Fitting a nanobody to a thioredoxin from Halobacteriales

A phenylalanine sits in a surface loop of our target, just after two acidic residues and just before a short stretch of helix. The protein is a thioredoxin from Halobacteriales, and we are going to watch a nanobody change, one mutation at a time, against the patch around that ring. Every structure and effect I describe is computed, and none has been confirmed by experiment.

The target sequence: MTVPELEELVEAEPAVLAEFYSRSCPACDAQEPILGGVAREYEGVVAMVDPGEDFSALSEYGIRSTPSFVRFEEGEPAGTLADGVVGADRLLEFARTGAN

The starting nanobody: EVQLVESGGGLVQAGGSLRLSCAASGFTFEIDRTTWYRQAPGKEREWVAAIDSDGSTNYADSVKGRFTISRDNSKNTVYLQMNSLKPEDTAVYYCNVQWFDDYGALNFYWGQGTQVTVSS

A model of the two together, with the target as the first chain:
Amino acid sequence: MTVPELEELVEAEPAVLAEFYSRSCPACDAQEPILGGVAREYEGVVAMVDPGEDFSALSEYGIRSTPSFVRFEEGEPAGTLADGVVGADRLLEFARTGAN
Amino acid sequence: EVQLVESGGGLVQAGGSLRLSCAASGFTFEIDRTTWYRQAPGKEREWVAAIDSDGSTNYADSVKGRFTISRDNSKNTVYLQMNSLKPEDTAVYYCNVQWFDDYGALNFYWGQGTQVTVSS
């Protein structure tokens, strides 16, 4: 989905885990199946967001790499995680608690 | 320490030229792409031009034929030659660099910006 679509989603859903990813990004490719597993277990909504060429929109979240994750609670950003390819247990804990 | 410093901005009359520089230091990986953006007051940041590690270049339609992006690898510096400047080119110009790390993650870093003002 796009950044504007994510903005609509976070207003509609109480809890969202967003992945920001880039095309032609090996770590993003490796992250995808792991995120699929997390999406099956996570209580909130998981979104995959492609910023396209508009990397300036990511500066609002302090994102400086992809893949990166932002958790949203009640429509507000509530934490950021970027550490290359993030394992499923760590990612799920981040989504639920903001621990990283 | 990673640093990215834009310079070369200033005040110039319409039809004039400026050359912006984006000097990179402290990077441990080869830079994959350097991109110039600009932001006029009250407007969103706009993509302008990019140069890839293989030397390929791309330009926004609004600057094509007037701006030229180039790189000096010996100085780890990317340039934006701006010719035939117009008042609508007035903006703060930012460079952005991106690179891939050992895990294949894409990283990027923004400079602080340099002001370009084109008077009519």

Numbering is sequential along each chain, with no antibody scheme applied. The phenylalanine is the target's F55. In the starting model, the binder's CDR3 lies across it, with L106 and F108 against the ring and F100 over by the target's C25 and P26. Backbone hydrogen bonds join the binder's G104, L106 and F108 to the target's A27, T66 and R64, respectively. From the binder's framework, Y37 bonds to the backbone of target E53, R45 touches S56, and W110 rests on F55 and S56. We compare each mutant with the incumbent, the best design so far.

We begin with L106F, in CDR3, where the leucine leans on the target's F55 and bonds through its backbone to T66. In the model, the mutation appears to be neutral for binding, so the leucine stays. The phenylalanine keeps both contacts and reaches the target's S22. Nearby, binder Y109 and W110 pick up target R64 and D54, while F108 loses I63 and S65, and R45 loses S56. The gains and losses may simply cancel.

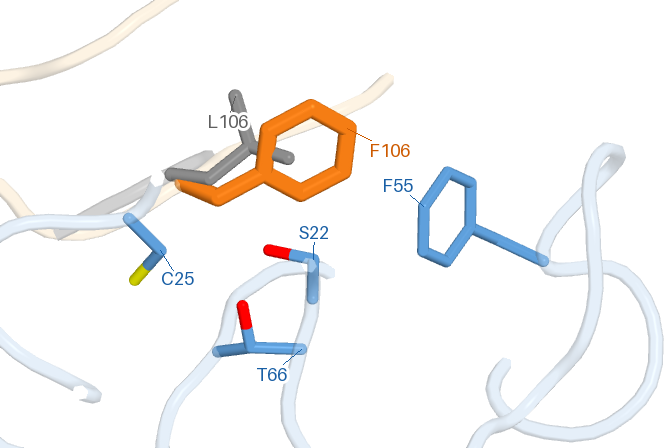
L106F beside target S22, C25, F55 and T66, with the old side chain in gray, the new one in orange and the target's residues in blue. These views use one predicted model apiece and draw its polar contacts as dashes; the discussion ignores those that don't recur across predictions.

F100W enlarges the CDR3 ring that lies against the target's C25 and P26. This mutant's predicted affinity decreases, and we keep the phenylalanine. The model cannot place the mutant reliably, so I can only suggest that the fused rings of tryptophan are too broad for this spot.

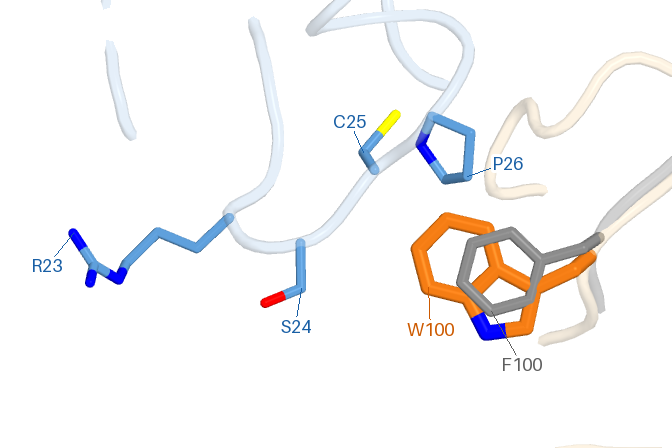
F100W with target R23, S24, C25 and P26.

N58D puts a negative charge in the binder's CDR2, at an asparagine with no lasting target contact. Predicted binding is better than the incumbent's, and this mutant takes its place. The aspartate makes no lasting contact either, so the contacts leave the gain unexplained.

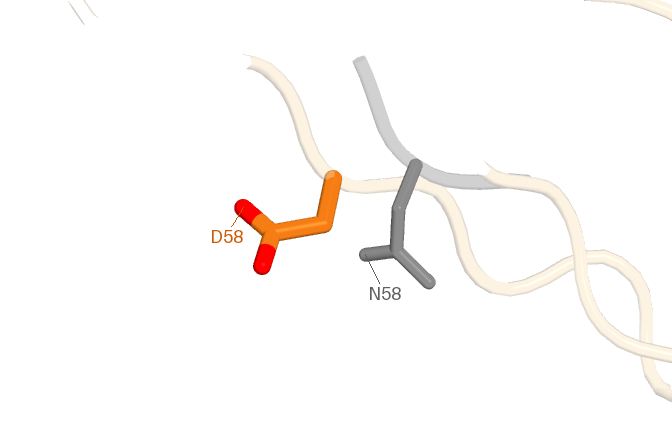
N58D, with no target residue near enough to be drawn.

Back in CDR3, N107S shortens a residue that only grazes the target's R64 and S65. The change is predicted to hurt binding, and we set it aside. No trustworthy pose emerges. Position 107 lies between two residues that hydrogen-bond to the target, and serine may support that stretch of backbone less well.

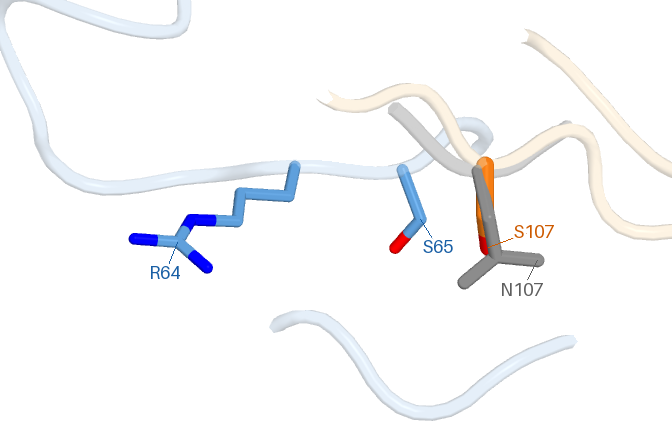
N107S with target R64 and S65.

G104V adds a branched side chain to the CDR3 glycine whose backbone bonds to the target's A27. By the calculation, it appears to compromise binding severely, and the glycine stays. The mutant's position on the target is uncertain. Glycine can adopt backbone angles that other residues find costly, and the loop may need that freedom here.

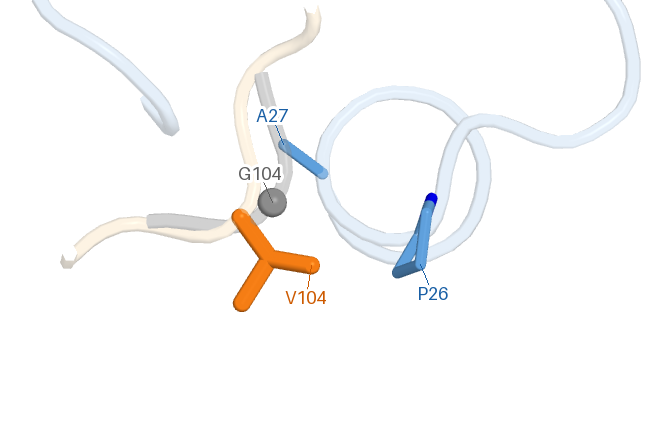
G104V with target P26 and A27.

E30R reverses a charge in the binder's CDR1, where the glutamate has no regular contact with the target. Computed affinity is maintained, and the incumbent stands. The arginine finds no partner either. This target is rich in acidic residues, but a positive charge away from the interface seems to gain nothing from them.

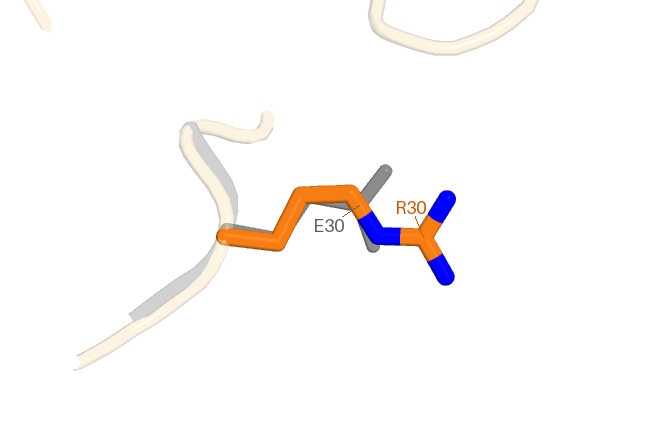
E30R, with no target residue within drawing range.

F100Y adds a hydroxyl to the binder's ring beside target C25 and P26. Modelled binding is on par with the incumbent's, and phenylalanine remains. The tyrosine keeps P26, trades C25 for S24, and hydrogen-bonds to the S24 backbone. That bond may only repay the cost of taking the hydroxyl out of water. So the position seems to accept either single ring more readily than tryptophan.

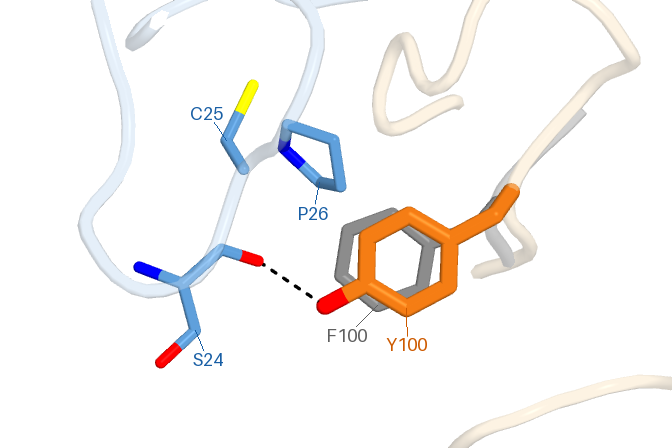
F100Y with target S24, C25 and P26.

Y103G removes a large CDR3 side chain from a residue that just brushes the target's A27. The change is predicted to help binding, and we carry it forward alongside N58D. The glycine still only brushes A27, while the binder's framework W47 now meets target E53. Perhaps the tyrosine offers little, and a second glycine beside G104 lets the loop settle more easily.

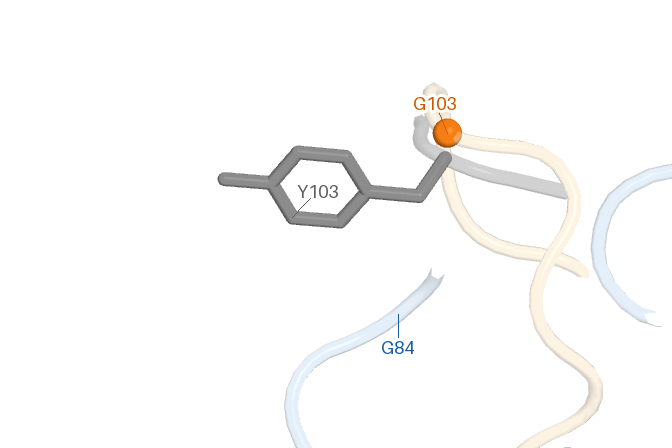
Y103G with target G84.

Now take F108Y. In the incumbent, this CDR3 phenylalanine nestles among the target's F55, L58, I63, R64, S65 and T66, with its backbone bonded to R64. The mutation appears to weaken predicted binding drastically, and we reject it. The tyrosine gains a hydrogen bond to target S22 and keeps L58, S65 and the backbone bond, but it no longer sits against F55, I63, R64 or T66. Target E53 also parts from the binder's W47, from a salt bridge with R33, and from the like charge of D58. I infer that making room for the hydroxyl shifts the ring out of a snug, largely hydrophobic pocket.

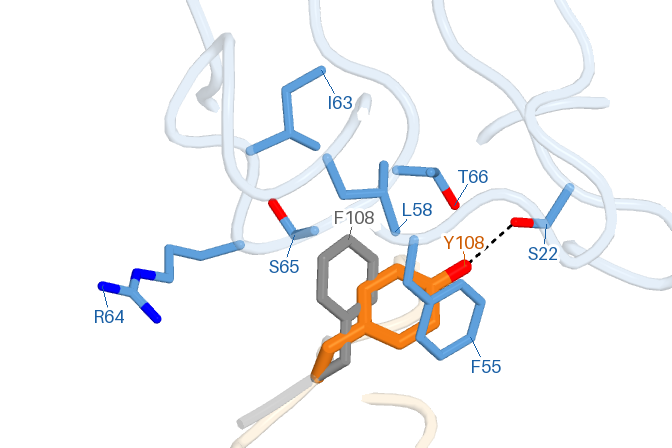
F108Y with target S22, F55, L58, I63, R64, S65 and T66.

F108H tries a smaller, more polar ring in place of the same phenylalanine, among the target's F55, L58 and I63. Expected affinity falls steeply, and the incumbent is unchanged. There is no dependable pose to inspect, but histidine would probably fill less of the pocket and bury nitrogens that need hydrogen-bond partners.

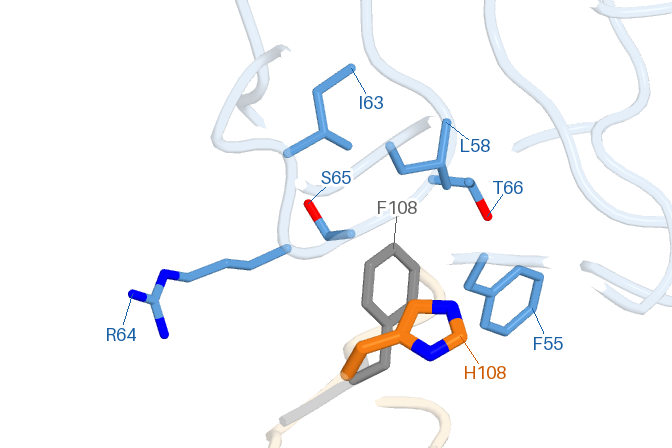
F108H laid onto the incumbent's pose, with target F55, L58, I63, R64, S65 and T66.

F108D replaces that ring with a short acid, close to both the target's hydrophobic side chains and its R64. Predicted binding is far worse than the incumbent's, so F108 stays. Again the model finds no convincing placement. Burying a charge is costly, and the neighboring arginine apparently cannot compensate. All three replacements are more polar than phenylalanine, which likely contributes to their shared result.

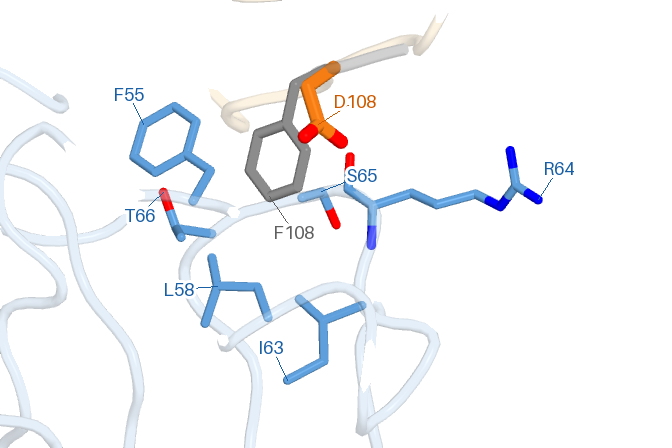
F108D laid onto the incumbent's pose, with target F55, L58, I63, R64, S65 and T66.

L106G strips the side chain from a CDR3 residue whose one steady contact in this incumbent is its backbone bond to target T66. The change hurts modelled binding, and we retain leucine. The bond survives, so the contacts alone don't account for the loss. Since phenylalanine is tolerated here, a bulky nonpolar group may help by shielding that bond or steadying the loop.

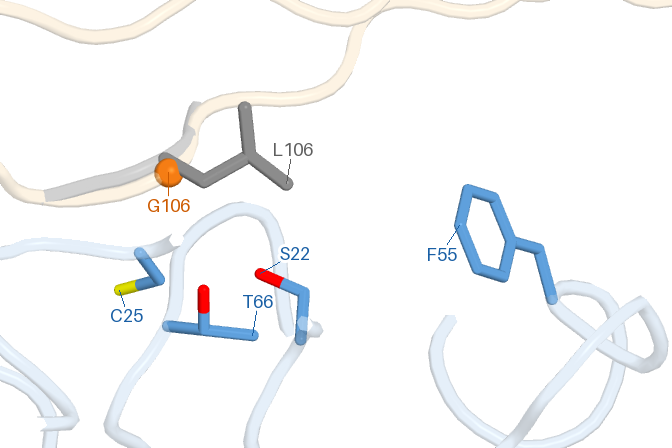
L106G with target S22, C25, F55 and T66.

Q98I swaps a polar CDR3 residue, only lightly touching the target's F55, for a branched hydrocarbon. In the prediction, it appears to boost binding, and it joins N58D and Y103G in the incumbent. The isoleucine now presses on F55, and binder W110 gains target D54. Meanwhile target E53 loses the R33 salt bridge and the W47 contact, along with the unfavorable closeness of binder D58. Better nonpolar cover for F55 is the likeliest source of the gain, though these shifts may contribute.

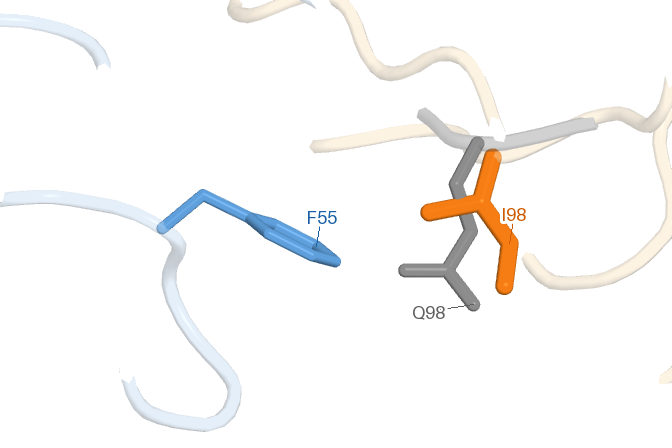
Q98I with target F55.

A105Y puts a large ring where a small CDR3 alanine skims the target's A27, T66, P67 and G84. The mutant's computed affinity drops sharply, and we keep the alanine. The model settles on no clear pose. Light contact on several sides may signal a tight space, with no room for tyrosine.

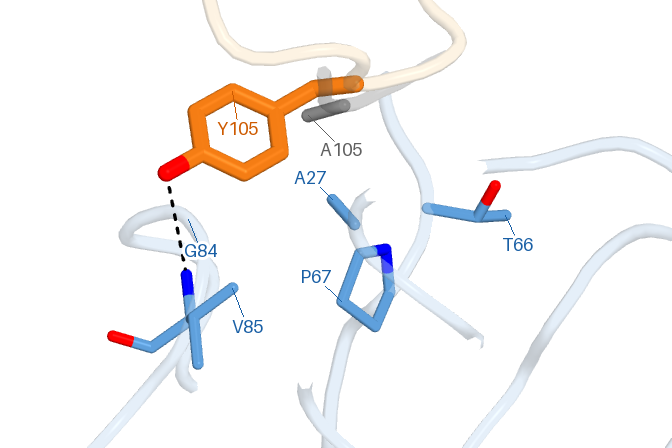
A105Y with target A27, T66, P67, G84 and V85.

N107Y returns to the binder's asparagine at the edge of target R64 and S65. Predicted binding is level with the incumbent's, and asparagine stays. The tyrosine lies against S65, while binder F100 loses target C25, possibly an even trade. This position evidently has room for a ring, although it does less well with the small serine.

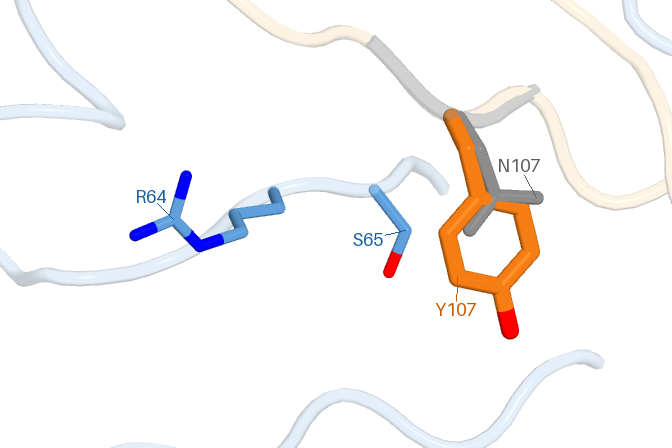
N107Y with target R64 and S65.

N96L, at the base of CDR3, replaces an amide that scarcely reaches the target's F55 with a hydrocarbon of similar size. The change is predicted to help binding, and this mutant becomes the incumbent. Leucine fits against target D54 and F55, while binder Y37 gives up its hydrogen bond to the E53 backbone. As with Q98I, enclosing the target's ring seems worth more than the polar contact lost.

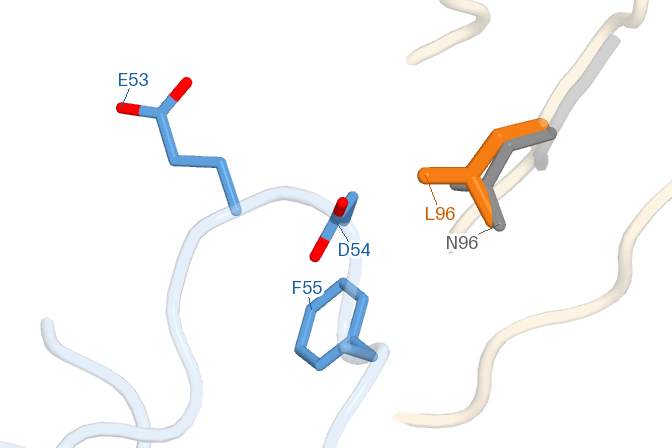
N96L with target E53, D54 and F55.

G104W places the largest side chain on the binder's glycine that bonds to target A27. In the model, it appears to compromise binding, and the glycine remains. The tryptophan keeps the backbone bond and spreads over the target's P26, A27, A30 and V85, yet those contacts are not enough. Both substitutions here fit the idea that the loop prefers glycine's geometry, with tryptophan perhaps recovering part of the cost that valine pays.

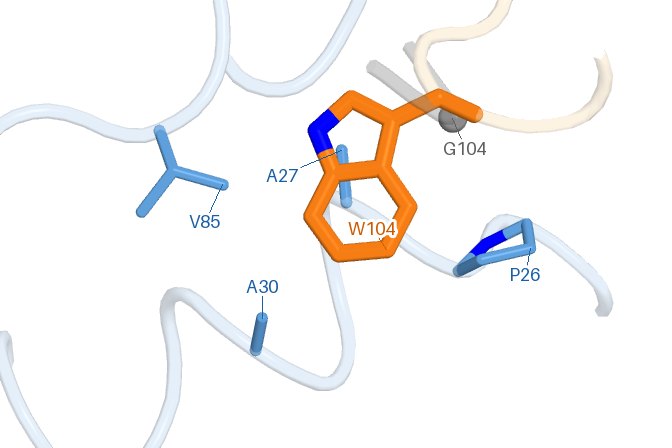
G104W with target P26, A27, A30 and V85.

The best design overall therefore carries N58D, N96L, Q98I and Y103G. It is predicted to bind far better than the starting nanobody, and its interface is modelled with confidence.

Its sequence: EVQLVESGGGLVQAGGSLRLSCAASGFTFEIDRTTWYRQAPGKEREWVAAIDSDGSTDYADSVKGRFTISRDNSKNTVYLQMNSLKPEDTAVYYCLVIWFDDGGALNFYWGQGTQVTVSS

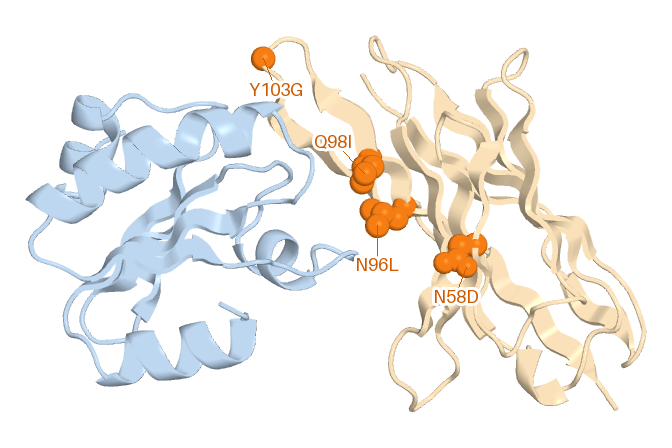
The whole final complex, with the target in pale blue, the binder in pale orange and the side chains that differ from the start as orange spheres.

So what does this target want from a binder? The predictions favor nonpolar side chains gathered around its F55: leucine at binder position 96, isoleucine at 98, leucine or phenylalanine at 106, and above all phenylalanine at 108, reaching into the pocket with target L58 and I63. They favor phenylalanine or tyrosine at 100, against target P26, and a compact stretch of G103, G104 and A105. The CDR3 backbone stays bonded to target A27, R64 and T66 in the final model. At the rim, target D54 forms a salt bridge with binder R45 and meets Y37 and W110, the latter also bonding to its backbone, though these framework residues go untested. Aspartate at binder 58 is favored for reasons the contacts do not reveal.

The predictions argue against polarity or charge at binder 108, added bulk at 104 or 105, tryptophan at 100, glycine at 106 and serine at 107. An extra hydrogen bond or a wider contact is not enough in these models; what they favor most consistently is close hydrophobic packing around F55, from a loop that can keep its shape.